# Substitutions in a minibinder against a Perisivirus Pr HNH endonuclease

The target is a putative DNA-binding HNH endonuclease from Perisivirus Pr.

Target sequence: MDYDCISKLIKYSPESGKLFWVKRDDVCKSWNTRYAGKEAFTATLNGYKYGKILGKNYYAHRIAWLIMNGEFADEIDHIDGNRSNNIYNNLRSVSHQNNMKKYNYAVKQ

Starting binder: MVENEVLDELERFADEHFPDPEVRRKARRYAAKTRGRLSAERVTHALYKVLKDHQNSPQADPETYASFLAFIERQLARLRAAQ

The predicted pose of the binder on its target:
Amino acid sequence: MDYDCISKLIKYSPESGKLFWVKRDDVCKSWNTRYAGKEAFTATLNGYKYGKILGKNYYAHRIAWLIMNGEFADEIDHIDGNRSNNIYNNLRSVSHQNNMKKYNYAVKQ
Amino acid sequence: MVENEVLDELERFADEHFPDPEVRRKARRYAAKTRGRLSAERVTHALYKVLKDHQNSPQADPETYASFLAFIERQLARLRAAQ
């Protein structure tokens, strides 16, 4: 699933770090009443926010990055160490080649 | 449109305040791309992408960061008021 698909289903607020369901014309009215405009990705796994899009599981921070940057990152670090804080300025893309930098290795989970 | 005014202000802020020429160049590129498909959401995304580019710059400084964050807050208020 790519940026064009996901951006039609999910809206991201970089200032709050939250993801929201977008109103859809291809679903029943009751789905839109229940979900459109409501926060998505509210479940947690090991402190990470996550959810399903079209039957597939995703971490919220990966979807947030895709929406902002047009592509998935290899790895995303939460700068403040709070895995649930997906404010855009708290997300940092890290390269596997650069993960030898001192502190990146020290905090790798 | 207020979205275009915000993008004009973004480009002006970048030219006047960011020390890193790569941050200035990317700000102009984000503004141009956003004008191609204009919306308050896409303008908001452009503002935060520029903030992150400055944050990641070796020439980043806390005063410019704080100034641009305050600039973003003012622009978000303008965008909300226009909705």

All structures and binding outcomes here are computed, not measured.

## Arg42Gln, Gln55Asn and Leu76Phe

In the starting binder, our initial reference, Arg42 has no stable target contact. Gln55, also in helix 3, grazes target Ile79 and Asn89, while Leu76 in helix 4 grazes target Glu15.

If the binder takes on these substitutions, its engagement with the target is predicted to be impaired. The variant cannot be placed reliably, and such faint original contacts do not explain why.

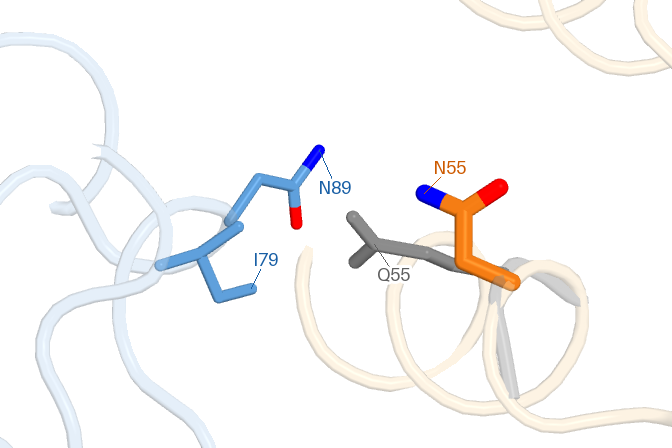
Gln55Asn overlaid on the reference pose near target Ile79 and Asn89, with the old side chain gray, the new one orange and target residues blue. Each close-up shows one of several predicted models, with close polar atoms joined by dashes; the text follows the consensus of the predictions, so the two can differ.

## Thr44Val, Tyr48Ser and Gln55Glu

Binder Thr44 and Tyr48, a turn apart in helix 3, both rest against target Pro14, and Tyr48 also meets target Glu15. Binder Gln55 is only lightly involved.

Swapping these in is expected to give a weaker binder, with no dependable pose. Aromatic rings pair well with proline, so shrinking Tyr48 to serine is a plausible cause, though it is not tested alone.

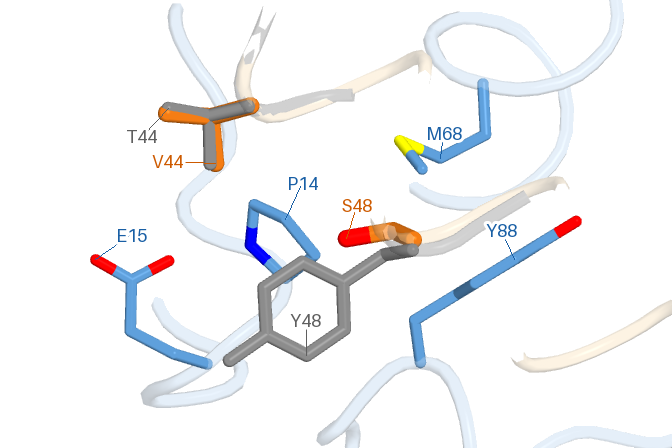
Tyr48Ser and Thr44Val overlaid on the reference pose near target Pro14 and Glu15.

## Glu41Pro, Arg42Gln and Tyr48Phe

Binder Glu41 lies against target Lys11, Arg42 has no regular partner, and Tyr48 covers target Pro14 and Glu15.

Once these are in the sequence, predicted affinity is lower and the pose is uncertain. Proline may disturb helix 3, so we cannot tell whether losing the tyrosine hydroxyl matters. The starting design remains the reference.

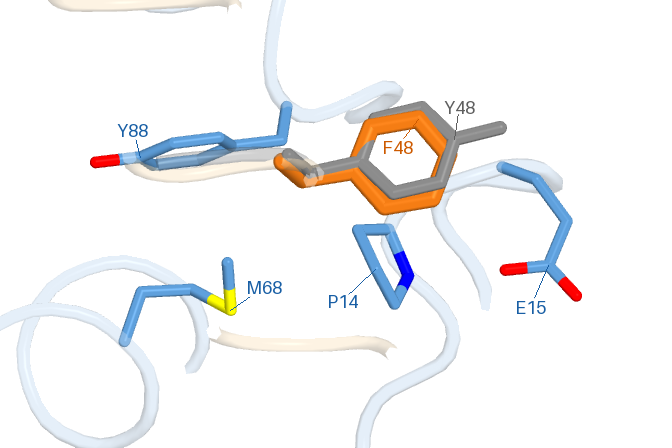
Tyr48Phe overlaid on the reference pose near target Pro14 and Glu15.

## Lys52His and Ala60Gly

Binder Lys52, in helix 3, leans on target Tyr88 and hydrogen bonds to the backbone of target Tyr88 and Leu91. Binder Ala60 is a loop residue without lasting target contacts.

With this pair, predicted engagement is greatly enhanced, and the variant becomes the reference. His52 keeps the bond to target Leu91 and nestles against target Trp65, Tyr88 and Asn89. Binder Gln55 also settles onto target Asn89. A compact ring that can hydrogen bond probably suits this aromatic site better than a flexible lysine. Gly60 gains no contact, but could contribute through loop flexibility.

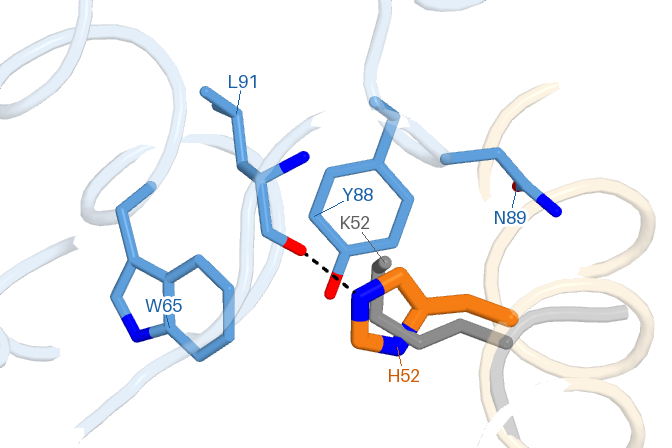
Lys52His beside target Trp65, Tyr88, Asn89 and Leu91.

## Glu41Lys, His52Arg and Asn56Glu

Binder Glu41 meets target Lys11, His52 occupies the site by target Trp65 and Tyr88, and Asn56 brushes target Arg92.

Swapping these in should leave a much weaker binder, and no trustworthy pose emerges. Arginine puts a long, charged side chain back at 52, while Lys41 may be repelled by target Lys11.

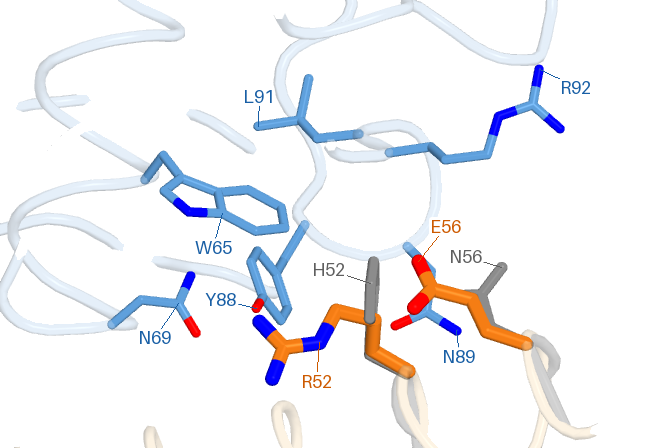
His52Arg and Asn56Glu overlaid on the reference pose near target Trp65, Tyr88 and Arg92.

## Lys26Arg and Asn56Tyr

Binder Lys26, in helix 2, has no consistent target contact. Asn56, in helix 3, just reaches target Arg92.

With both in place, predicted affinity is higher, and this becomes the reference. Tyr56 lies against target Ile79 and Arg92 and hydrogen bonds to the backbone of target Asn89. Arg26 hydrogen bonds to target His96 and touches target Met100. The pose shifts, bringing binder Glu22, Asp53 and Pro58 to target Met100, His96 and Asn104, respectively. Tyrosine's broad ring and polar tip seem well matched to this mixed surface, although either substitution could drive the gain.

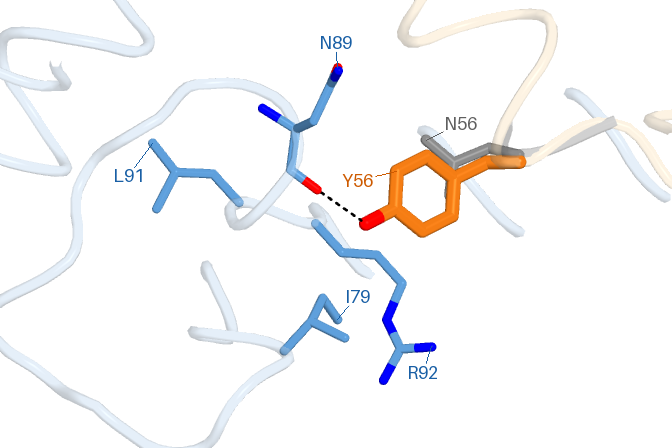
Asn56Tyr beside target Ile79, Asn89 and Arg92, with the old binder overlaid on the new pose.

## Asp20Ile and Lys49Glu

Binder Asp20, in a loop, hydrogen bonds to target Asn104. Lys49, in helix 3, lies along target Met68 and hydrogen bonds to its backbone.

If the binder takes these on, engagement will likely be severely impaired. The model finds no convincing placement. Isoleucine's side chain cannot hydrogen bond, and glutamate cannot donate to a backbone carbonyl as lysine can, so both bonds are probably forfeited.

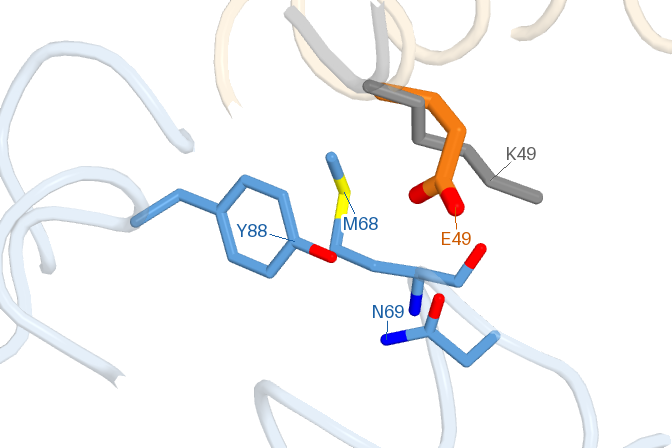
Lys49Glu overlaid on the reference pose near target Met68.

## Leu51Pro and Tyr56Asp

Binder Leu51 rests on target Asn89, and Tyr56 spans target Ile79, Asn89 and Arg92.

This swap is predicted to leave a far weaker binder. Pro51 loses its contact. Asp56 forms a salt bridge with target Arg92, hydrogen bonds to target His96 and touches target Gln97, but binder Arg26 and Gln55 lose their holds on target His96 and Asn89. The new salt bridge apparently cannot offset a missing ring together with a proline inside helix 3.

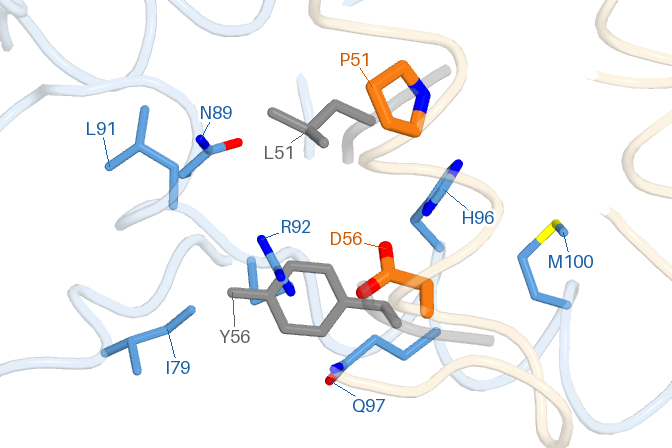
Tyr56Asp and Leu51Pro with target Ile79, Asn89, Arg92 and His96.

## Glu22Trp and His52Tyr

Binder Glu22, in helix 2, contacts target Met100 and Tyr103. His52 sits against target Trp65 and Tyr88, bonded to the backbone of target Leu91.

Once both are in, computed affinity is much lower, without a credible pose. Tyrosine may be too long to reproduce histidine's backbone bond, though the bulky Trp22 could also be responsible.

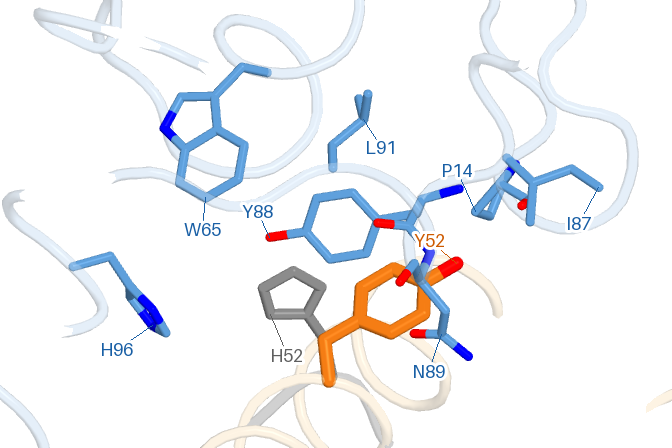
His52Tyr overlaid on the reference pose near target Trp65, Tyr88 and Leu91.

## Asp20Glu and Gln55Glu

Binder Asp20 hydrogen bonds to target Asn104. Gln55 now both touches target Asn89 and hydrogen bonds to its backbone.

With these substitutions, modelled engagement is strongly impaired. Glu20 has no stable partner and Glu55 only skims target Asn89. Binder Glu22 and Arg26 also lose contact with target Met100 and His96. The changes look conservative, but the extra length at 20 may spoil the geometry, and glutamate at 55 lacks the amide that can donate a hydrogen bond.

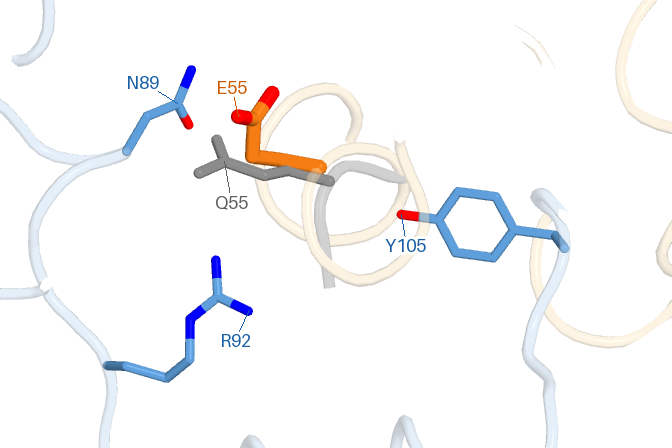
Gln55Glu near target Asn89 and Arg92.

## Glu22Asp and Lys49Glu

Binder Glu22 lies against target Met100 and Tyr103, while Lys49 holds target Met68.

Swapping in this pair is expected to weaken binding sharply, and the pose is unresolved. Lys49Glu has now fared poorly with different companions, which suggests the lysine matters, though the shorter Asp22 may contribute.

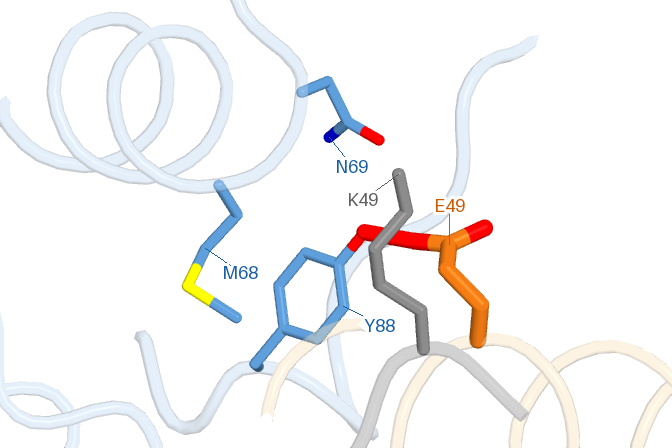
Lys49Glu near target Met68, Asn69 and Tyr88.

## Met1Ser, Gln59Lys and Leu69Ala

Binder Gln59, in a loop, hydrogen bonds to target Asn104. Neither Met1 at the N-terminus nor Leu69 in helix 4 has a steady hold on the target.

With these in the sequence, predicted affinity is higher, and the variant becomes the reference. None of the new residues makes a persistent target contact, and the bond from position 59 is gone. The contacts do not explain this gain.

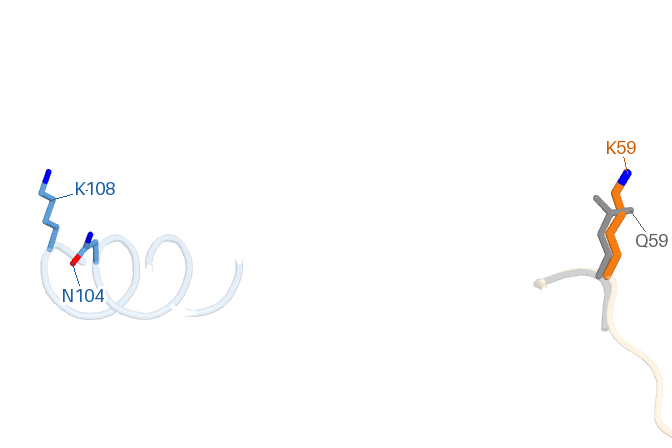
Gln59Lys near target Asn104 and Lys108.

## Arg26Lys and His52Lys

In this reference, binder Arg26 no longer has a stable target contact. His52 still engages target Trp65, Tyr88 and Leu91.

If the binder reverts to both lysines, engagement will likely be heavily impaired. No reliable pose is found. Since Arg26 has little contact to lose, the missing histidine is the likelier cause.

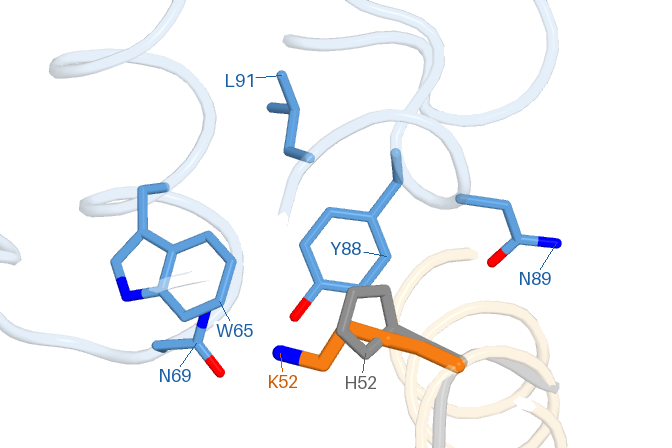
His52Lys overlaid on the reference pose near target Trp65, Tyr88 and Leu91.

## Glu41Leu and Tyr48Leu

Binder Glu41 rests against target Lys11, and Tyr48 against target Pro14 and Glu15.

These leucines are predicted to make a much weaker binder, whose position is uncertain. Leucine offers neither an acid near the target's lysine nor a flat ring for its proline, and either loss might matter.

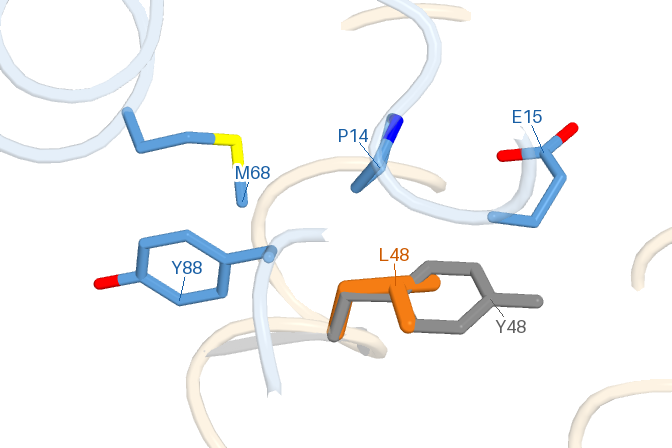
Tyr48Leu overlaid on the reference pose near target Pro14 and Glu15.

## Glu41Lys and His45Lys

Binder Glu41 neighbors target Lys11. His45, a turn along helix 3, touches target Pro14 and Met68 and hydrogen bonds to the backbone of target Tyr12.

Once these are in, expected affinity is far lower and the binder has no well-defined placement. Added positive charge near target Lys11 is probably unwelcome, and lysine may not match histidine's combination of shape and hydrogen bonding.

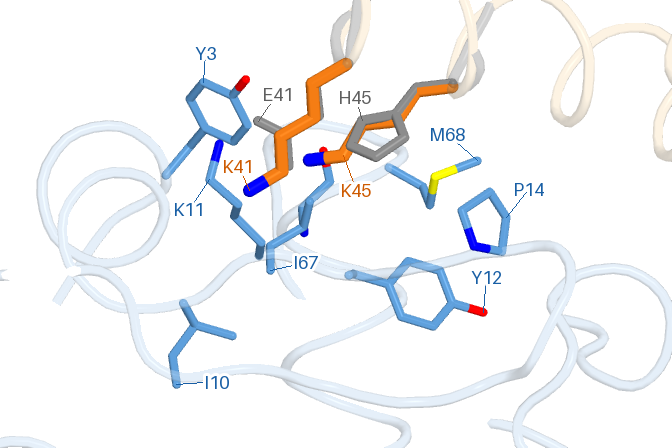
His45Lys and Glu41Lys overlaid on the reference pose near target Lys11, Tyr12, Pro14 and Met68.

## Arg37Leu and Glu41Leu

Binder Arg37, in a loop, forms a salt bridge with target Asp4, and Glu41 contacts target Lys11.

With this pair, predicted engagement is greatly impaired. Leu41 still touches target Lys11, but Leu37 has no partner, and binder Tyr56 loses its bond to target Asn89. Removing charges that complement the target is a likely explanation.

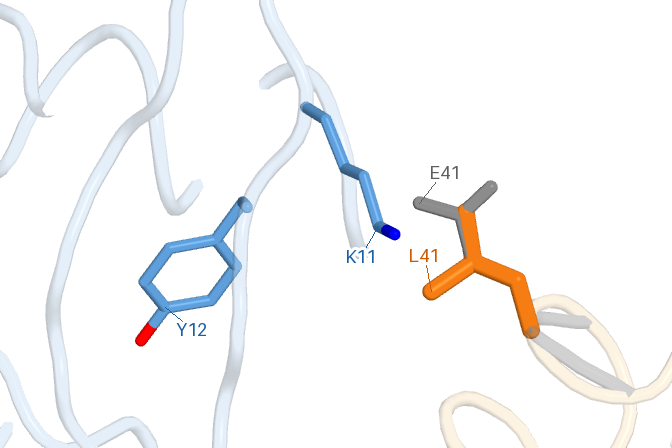
Glu41Leu beside target Lys11 and Tyr12, with the old binder overlaid on the new pose.

## Arg37Lys and Tyr48Trp

Binder Arg37 pairs with target Asp4, while Tyr48 covers target Pro14 and Glu15.

Swapping these in should leave a considerably weaker binder. Lys37 keeps the charge but not the salt bridge. Trp48 retains both contacts, yet binder Glu73 ends up near the like-charged target Glu15, and binder Gln55 no longer rests on target Asn89. Arginine's reach may be needed, or the larger ring may nudge the binder out of position.

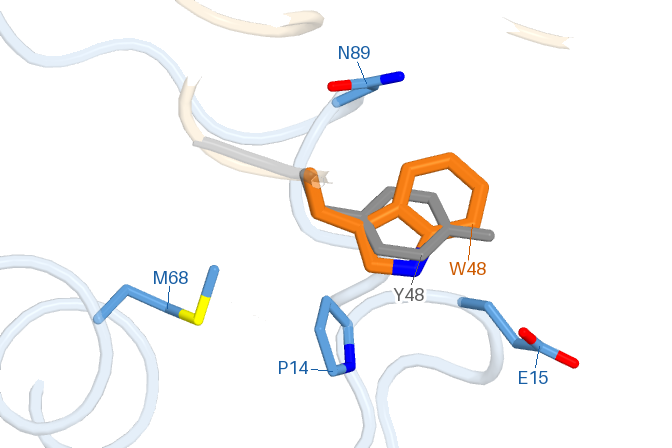
Tyr48Trp beside target Pro14 and Glu15.

## What this target wants from a binder

The best design carries Lys52His and Ala60Gly, then Lys26Arg and Asn56Tyr, then Met1Ser, Gln59Lys and Leu69Ala. It is predicted to bind far better than the start, with a confidently modelled interface.

Final binder: SVENEVLDELERFADEHFPDPEVRRRARRYAAKTRGRLSAERVTHALYKVLHDHQYSPKGDPETYASFAAFIERQLARLRAAQ

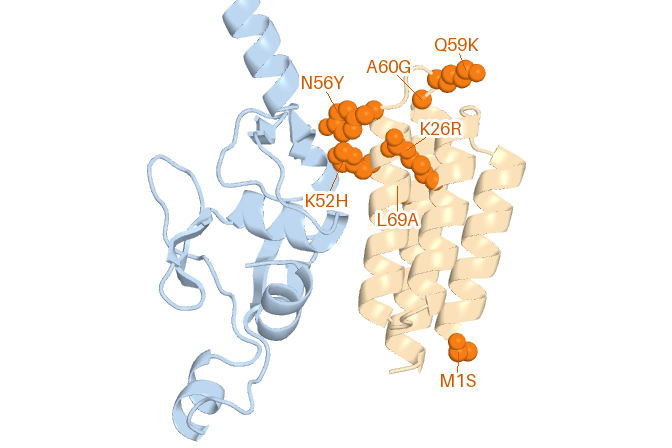
The final complex, with the target pale blue, the binder pale orange and side chains that differ from the start as orange spheres.

The predictions favor an interface carried by helix 3, though no substitution was tested alone. At one end, they favor binder Glu41 beside target Lys11 and the loop residue Arg37 paired with target Asp4, with binder Arg42 hydrogen bonding to target Tyr3. In the middle, they favor rings at binder His45 and Tyr48 around target Pro14, and a long hydrogen bond donor, Lys49, at target Met68.

Further along, the favored residues are a compact histidine at binder position 52, against target Trp65 and Tyr88, and a tyrosine at 56, over target Ile79 and Arg92. Binder Leu51, Gln55 and Tyr65 gather around target Asn89. Many of the hydrogen bonds go to the target's backbone, so side-chain length and donor groups appear important.

The predictions disfavor variants with proline in helix 3, acids at binder positions 49, 55 or 56, or replacements for Arg37, Glu41, His45, Tyr48 or His52, even ones that look conservative.